User: The target is a thioredoxin from Alteribacter, and the binder is a 114-residue nanobody.

Target sequence: MIECSNEENLIKGIEQNKAIVYFYTPMCGTCALANRFLEMTEPLVEENITIYKSNIAFFPTISRAFKVESVPCAVFIEDGKPVEKMYAFQSVTNVYEQIRLFSNRRDTS

Starting binder: QVQLVESGGGLVQAEGSLRLSCLVSGDTRGSYLMGWYRQAPGKQREFVARIYLDVVTTYADSVRGRFTISKDNSKKTLYLQMGSLQPEDTAVYYCRLPRSNKYWGQGTQVTVSS

Modelled complex:
């Protein structure tokens, strides 16, 4: 995952790639678990998908534009736009399945 | 294919104002992220302003507080309202969308006289 601490740099990154933006805060136990699930699934993610890790405190305007209501939150970005949000990470298996559905690449090749 | 047509440039005295327009036609799927860039003679092209999801705006430090980016989705037009213009703002101004990053149009010339 790529740590991003600046709204301008995040916008540049999502312009270039299909992306997942993971929002967290440092003092959040469920965020630590979500981070672990994302780390375990990242090697299985399609190469054209980049996962950004973002402390929501540094993203007040973007998080509002994405309508992020709580952390942890993974925002799925396609063509530079938010298309889905995930708040309930639940398990590595669930996180992988949600990312796979977003990718939909496996079944078309 | 997307097409971008800049307009609204011209000659203006220092401290003057101009409003630039960028008409977007063709494939508009990239309109979620729109921006203005400029290139002065002998210099590299530089970022001026960007608008993301209609609400997230960013500006170069040199224009912050003087320029305002906006867009009208119904007209498929991006705007740059330029105020308090200085001779240093003299440049060709270009608009840009994601997926059009291979091509720069002709742009629109802004010339600020002292």
């Amino acid at each position: 995952m790529i740590e991003c601490s600046n709204e301008e740099n995040l916008i540049k990154g999502i312009e270039q790639n299909k992306a997942i933006v993971y929002f967290y805060t440092p003092m959040c136990g469920t965020c630590a678990l979500a981070n672990r699930f994302l780390e375990m699934t990242e090697p299985l993610v399609e190469e054209n998908i980049t996962i950004y890790k973002s402390n929501i405190a540094f993203f007040p305007t973007i998080s509002r534009a994405f309508k992020v209501e709580s952390v942890p939150c993974a925002v799925f970005i396609e063509d530079g736009k938010p298309v889905e949000k995930m708040y309930a990470f639940q398990s590595v298996t669930n996180v992988y399945e949600q990312i796979r559905l977003f990718s939909n690449r496996r079944d078309t090749s | 294919q997307v097409q971008l047509v800049e307009s609204g440039g011209g000659l203006v005295q220092a401290e003057g104002s101009l409003r630039l327009s960028c008409l977007v036609s063709g494939d508009t799927r990239g309109s979620y992220l729109m921006g203005w860039y400029r290139q002065a003679p002998g210099k590299q092209r530089e970022f001026v302003a960007r608008i993301y999801l209609d609400v997230v705006t960013t500006y170069a430090d040199s224009v912050r507080g003087r320029f305002t980016i906006s867009k009208d989705n119904s007209k498929k037009t991006l705007y740059l309202q330029m105020g308090s213009l200085q001779p240093e703002d003299t440049a060709v101004y270009y608009c840009r969308l994601p997926r059009s990053n291979k091509y720069w149009g002709q742009g629109t010339q802004v010339t600020v006289s002292s």

What does the site look like?

Reply: It spans helical stretches around the target's Ile11 and Phe66, plus strand and loop residues around its Gly80. Numbering is sequential along each chain, not an antibody scheme. All structures and outcomes here are model predictions, untested by experiment. Each design is compared with the reference, the best design so far.

User: The starting binder has no reliable pose, so its contacts are unknown. Does Y52F, in CDR2, strengthen binding?

Reply: No, predicted binding gets weaker. The mutation removes a hydroxyl, but the pose remains uncertain, so no contact explains the loss.

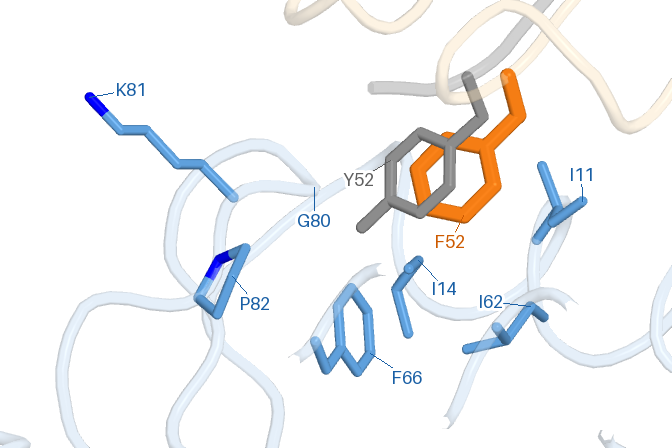
Y52F near the target's Ile11, Ile14, Phe66 and Gly80, with the old side chain gray, the new one orange and target residues blue. Dashes in these pictures mark polar contacts in a single prediction; a bond that most other predictions lack is treated as absent in the text.

User: Does L53H, next door, outperform the reference?

Reply: No, it is predicted to underperform. Histidine is more polar than leucine, though with neither design reliably placed, the cause is unclear.

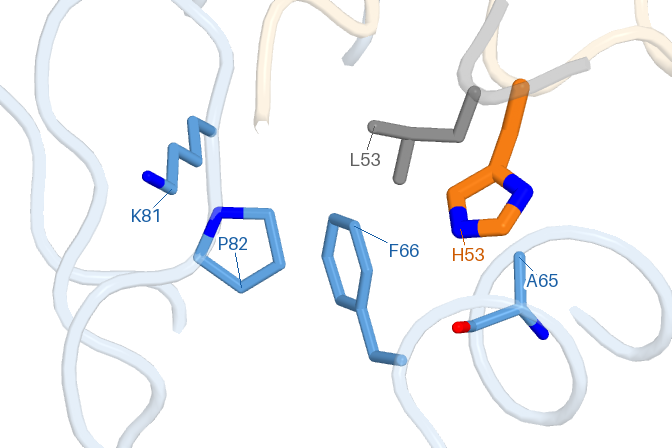
L53H with the target's Ala65, Phe66 and Pro82.

User: Does V56T, also in CDR2, compromise binding?

Reply: Yes, in the predictions it does. Threonine swaps a methyl for a hydroxyl, and there is still no dependable pose to interpret.

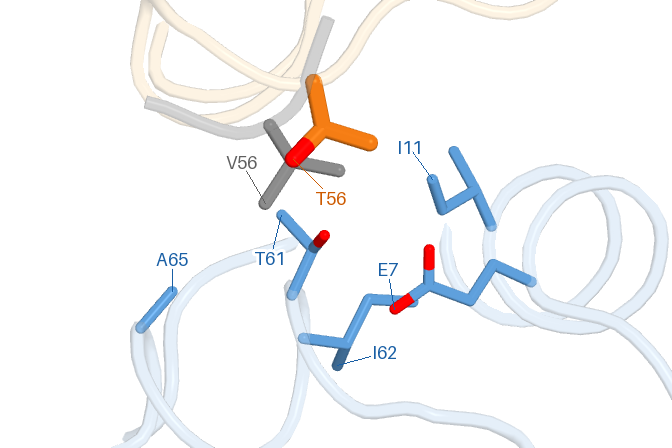
V56T with the target's Ile11, Thr61 and Ile62.

User: Would R29K in CDR1 together with R96K in CDR3 bind weaker or stronger?

Reply: Stronger, by prediction, and this becomes the reference. A credible pose appears, in which the binder's Lys96 forms a salt bridge with the target's Glu15, while its Lys29 has no stable partner. Lysine may fit that bridge better than the bulkier arginine, but neither mutation is tried alone.

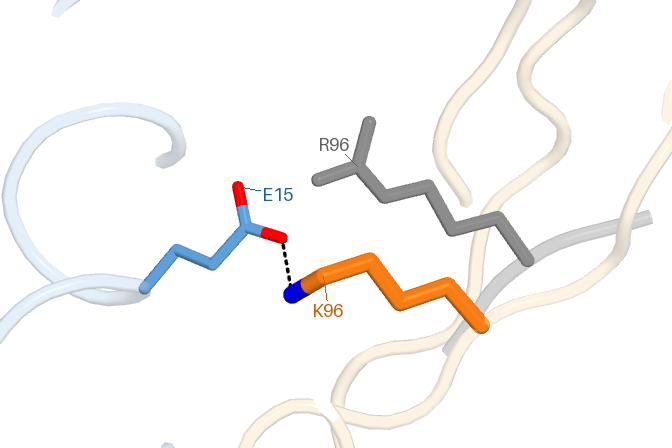
R96K with the target's Glu15.

User: The binder's Tyr52 now rests against the target's Ile11, Ile14, Phe66 and Gly80, and hydrogen-bonds to the Gly80 backbone. With Y52L, would the binder hold on more firmly?

Reply: No, less firmly in the model, and the pose becomes uncertain. Leucine lacks both the ring and the hydroxyl. Since phenylalanine also falls short, hydrophobicity alone seems insufficient here.

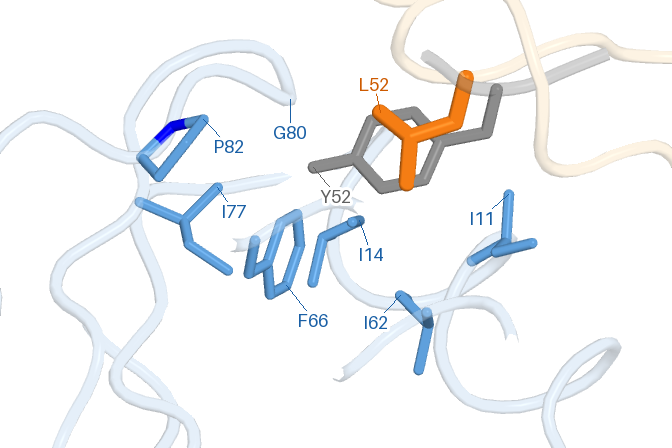
Y52L with the target's Ile11, Ile14, Phe66 and Gly80.

User: The binder's Val56 lies against the target's Glu7, Ile11, Thr61 and Ile62, and its Tyr59, also in CDR2, grazes the target's Glu8. Does V56Y with Y59T strengthen binding?

Reply: No, computed binding weakens, and the binder is no longer reliably placed. Tyrosine may crowd a spot suited to valine, though Y59T could share the blame.

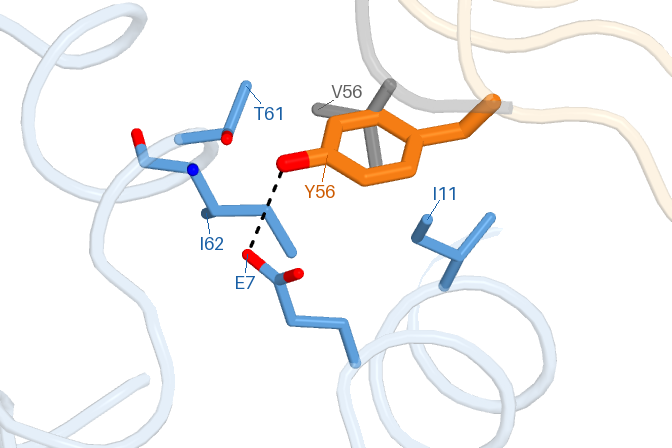
V56Y with the target's Glu7, Ile11, Thr61 and Ile62.

User: The binder's Pro98, in CDR3, just brushes the target's Asp79. Does P98V outperform the reference?

Reply: Yes, it is predicted to, and it is carried forward. Val98 sits against the target's Glu15. The binder's Tyr52 and Leu53 reach the target's Ile62 and Pro82 respectively, while its Val55 leaves Thr61. Removing proline's backbone constraint may let the loop settle better.

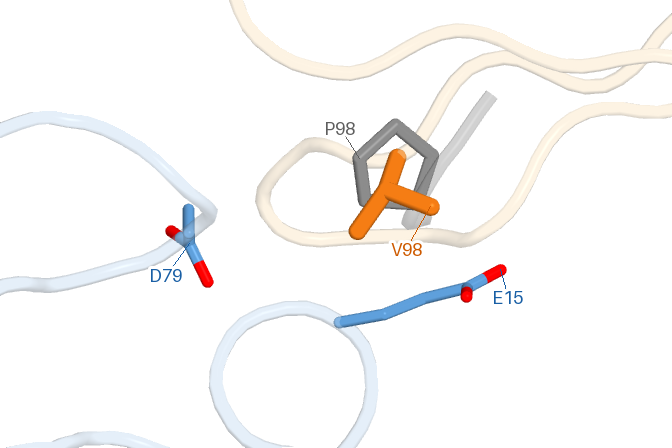
P98V with the target's Glu15 and Asp79.

User: The binder's Tyr52 covers that largely hydrophobic patch, and its Leu53 meets the target's Ala65, Phe66 and Pro82. Does Y52R with L53F compromise binding?

Reply: Yes, severely in the predictions, leaving no trustworthy pose. A charge among nonpolar side chains is a plausible cause, but the larger ring at 53 may also hurt.

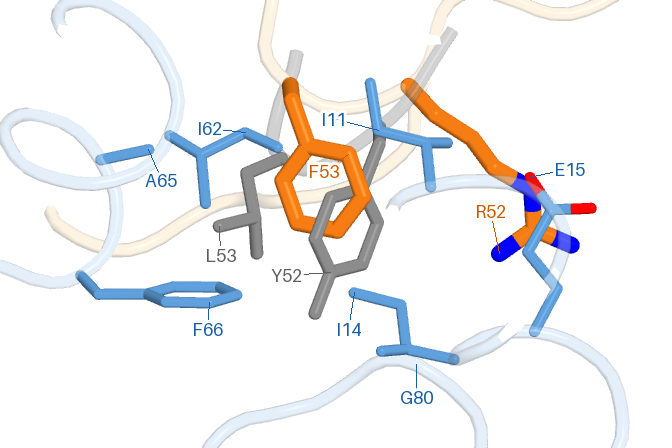
Y52R and L53F with the target's Ile11, Ile14, Ala65 and Phe66.

User: The binder's Arg50, in CDR2, touches the target's Ile11 and forms a salt bridge with its Glu15. Would R50F bind weaker or stronger?

Reply: Weaker, the model suggests. Phe50 contacts the target's Ile11 and Lys12, and the binder's Phe47 also reaches Lys12, but its Leu53 leaves the target's Ala65. The new packing probably cannot replace the salt bridge.

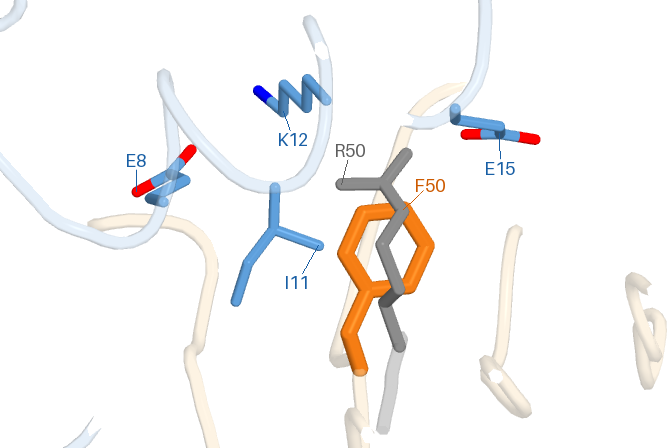
R50F with the target's Ile11, Lys12 and Glu15.

User: The binder's Thr58, in CDR2, sits against the target's Glu8. With T58W, would the grip be firmer?

Reply: No, it is expected to be far looser, and the pose loses its definition. Tryptophan may simply be too large beside this helix.

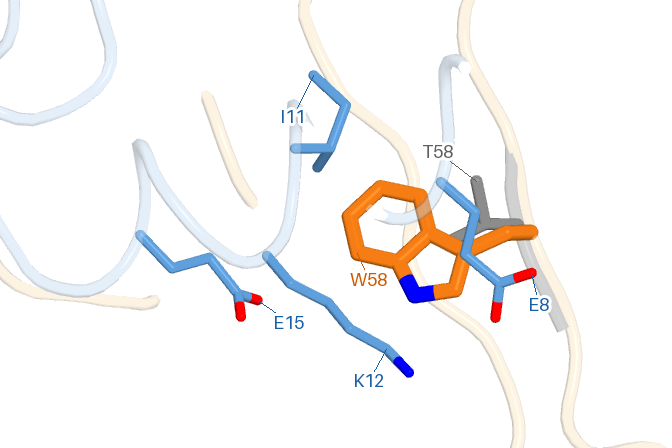
T58W with the target's Glu8, Ile11, Lys12 and Glu15.

User: The binder's Leu53 still meets the target's Ala65, Phe66 and Pro82, and its Tyr59 skims Glu8. Does L53G with Y59P strengthen binding?

Reply: No, predicted binding gets much weaker, with no reliable placement. Glycine removes a nonpolar side chain and proline could distort the backbone, so either may be responsible.

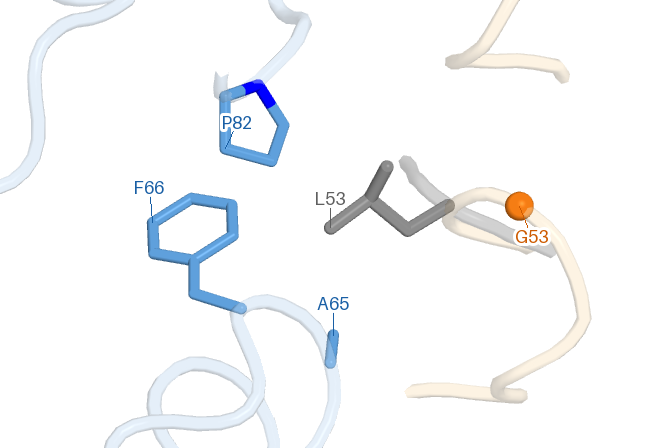
L53G with the target's Ala65, Phe66 and Pro82.

User: Like Tyr59, the binder's Lys102 in CDR3 makes only glancing contact, in its case with the target's Glu15 and Gln16. Does Y59F with K102N outperform the reference?

Reply: Yes, it outperforms in the model and becomes the reference. Phe59 still grazes the target's Glu8, and Asn102 has no lasting contact. The binder's Arg50 shifts its packing from the target's Ile11 to Glu15. These changes neither explain the gain nor show which mutation provides it.

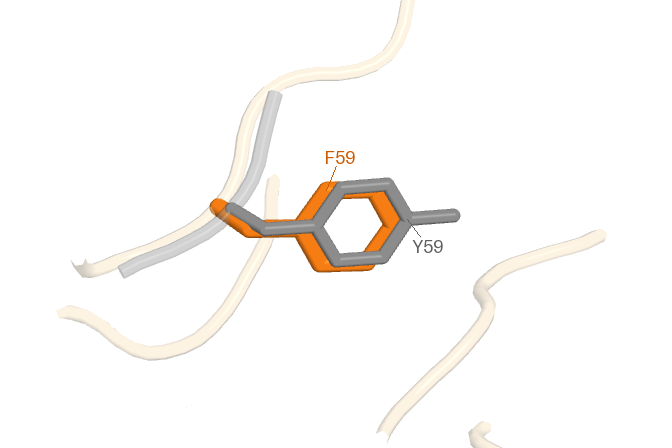
Y59F, with no target residue close enough to draw.

User: The binder's Lys96 has its salt bridge with the target's Glu15. Does K96Y compromise binding?

Reply: Yes, the predicted loss is large. Tyr96 touches and hydrogen-bonds to Glu15, but the charge pairing goes, as does the hydrogen bond from the binder's Tyr37 to Glu15. Nearby packing also rearranges. A slim, positive side chain seems to suit this spot best.

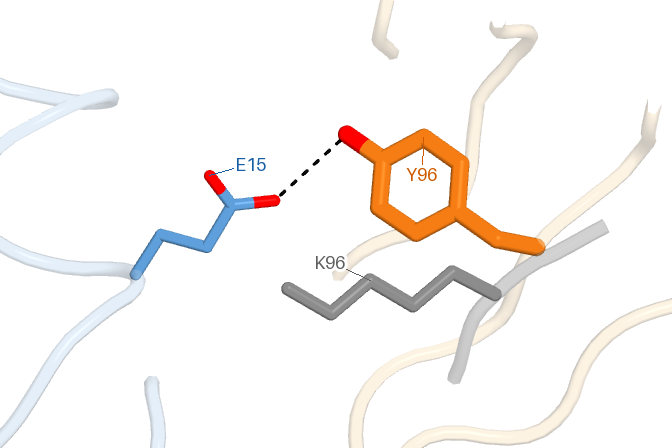
K96Y with the target's Glu15.

User: The binder's Asn101, in CDR3, has no consistent target contact. Would N101P bind weaker or stronger?

Reply: Stronger, by prediction, so it is kept. Pro101 has no steady partner either, but the binder's Lys29 gains a salt bridge with the target's Asp107. Its Arg50 and Val55 regain the target's Ile11 and Thr61, while packing from Arg50 to Glu15, Tyr52 to Ile62 and Leu53 to Pro82 is lost. Proline may help indirectly by stiffening the loop.

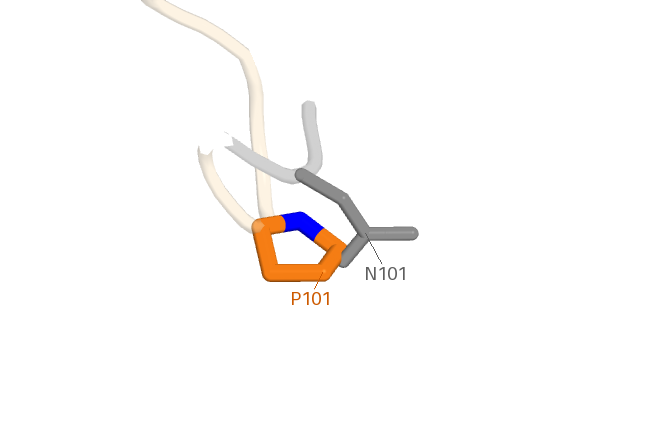
N101P, with no target residue near enough to show.

User: The binder's Tyr52 still touches the target's Ile11, Ile14 and Phe66 and hydrogen-bonds to its Gly80. With Y52R alone, would the binder hold on more firmly?

Reply: No, far less firmly in the model, and the pose becomes unreliable. Arginine does this without L53F, which supports the idea that this patch tolerates charge poorly.

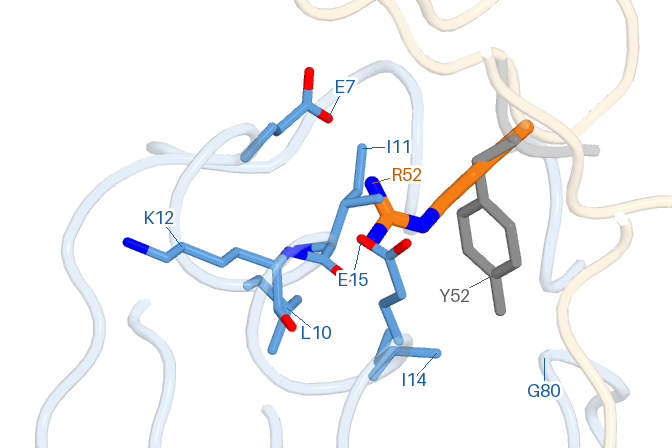
Y52R laid onto the earlier design's pose, with the target's Ile11, Ile14, Glu15 and Gly80.

User: The binder's Tyr32, in CDR1, lies against the target's Gly80 and Lys81, and its Phe59 brushes Glu8. Does Y32N with F59R strengthen binding?

Reply: No, computed binding gets much weaker. Asn32 hardly reaches the target's Gly80, and Arg59 only grazes Glu8. The binder's Lys29 and Arg99 also lose the target's Asp107 and Asp79 respectively. Losing the broad ring at 32 is a likely cause, though it is not isolated.

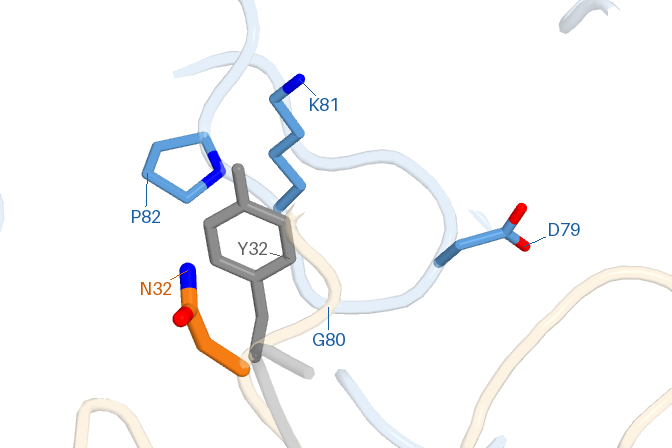
Y32N with the target's Asp79, Gly80, Lys81 and Pro82.

User: The binder's Tyr52 keeps those same contacts, and its Ser100, in CDR3, hydrogen-bonds to the target's Asp79 through both backbone and side chain. Does Y52W with S100V outperform the reference?

Reply: No, it is predicted to underperform badly. Trp52 keeps tyrosine's contacts, including the hydrogen bond, and adds the target's Ile62 and Ile77, while Val100 merely brushes Asp79. The lost hydrogen bonds at 100 may outweigh the extra packing, but this pair cannot separate the effects.

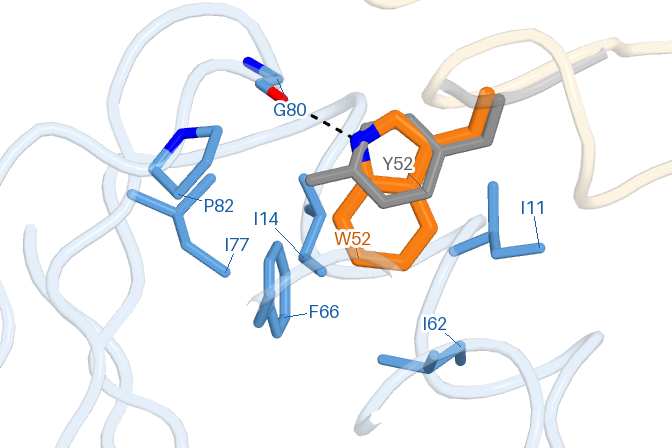
Y52W with the target's Ile11, Ile14, Ile62, Phe66, Ile77 and Gly80.

User: Starting again from Ser100 bonded to the target's Asp79, does S100V alone compromise binding?

Reply: Yes, heavily in the predictions. Val100 rests against Asp79 without hydrogen-bonding. The binder's Lys29, Leu33 and Arg99 lose the target's Asp107, Ile11 and Asp79 respectively, though its Tyr52 regains Ile62. Serine probably anchors the loop. Since S100V suffices for a large loss, tryptophan's own effect at 52 stays unresolved.

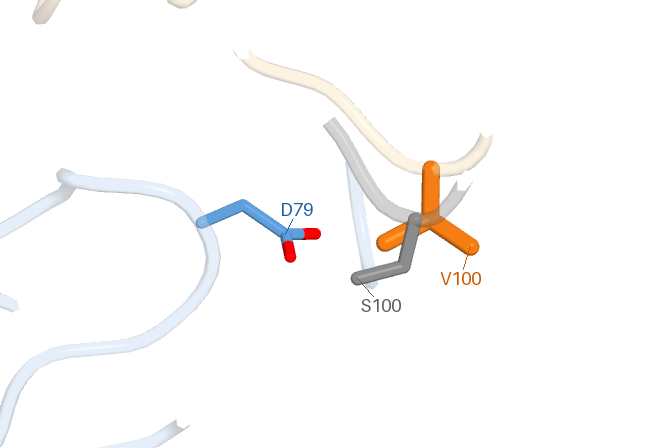
S100V with the target's Asp79.

User: Which design is best overall?

Reply: The one carrying R29K, Y59F, R96K, P98V, N101P and K102N. It is predicted to bind far better than the start, with a confidently modelled interface.

Final binder: QVQLVESGGGLVQAEGSLRLSCLVSGDTKGSYLMGWYRQAPGKQREFVARIYLDVVTTFADSVRGRFTISKDNSKKTLYLQMGSLQPEDTAVYYCKLVRSPNYWGQGTQVTVSS

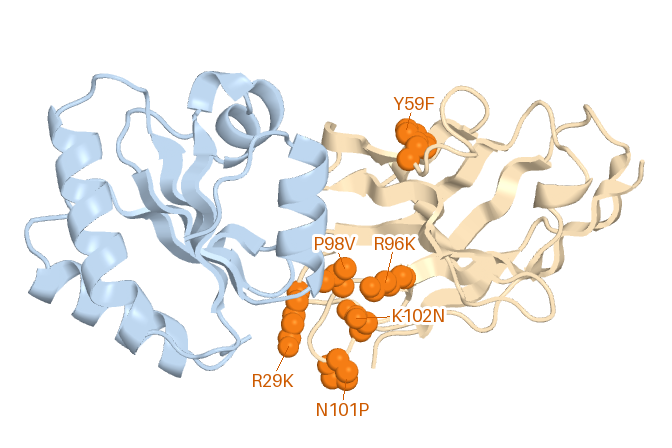
The final complex, with the target pale blue, the binder pale orange and side chains that differ from the start as orange spheres.

User: What does this target want from a binder?

Reply: The predictions favor polar partners for its acidic residues and well-fitted cover for its hydrophobic patch. The target's Glu15 takes salt bridges from the binder's Arg50 and Lys96 and a hydrogen bond from framework Tyr37. Its Asp79 suits a small hydrogen-bonding residue, Ser100, in a loop that fares better with Val98 and Pro101. The binder's Lys29 and framework Arg64 add salt bridges to the target's Asp107 and Glu8.

On the patch around the target's Ile11, Ile14 and Phe66, the predictions favor an aromatic residue at binder position 52 that can also hydrogen-bond to the target's Gly80 backbone, as tyrosine does. Around it sit the binder's nonpolar Leu33, Leu53, Val55 and Val56, with Tyr32 over the target's Gly80 and Lys81.

They disfavor charge or a purely hydrophobic side chain at binder position 52, more polar residues at 53 and 56, aromatics replacing the charges at 50 and 96, bulk at 58, and losing the hydroxyl at 100.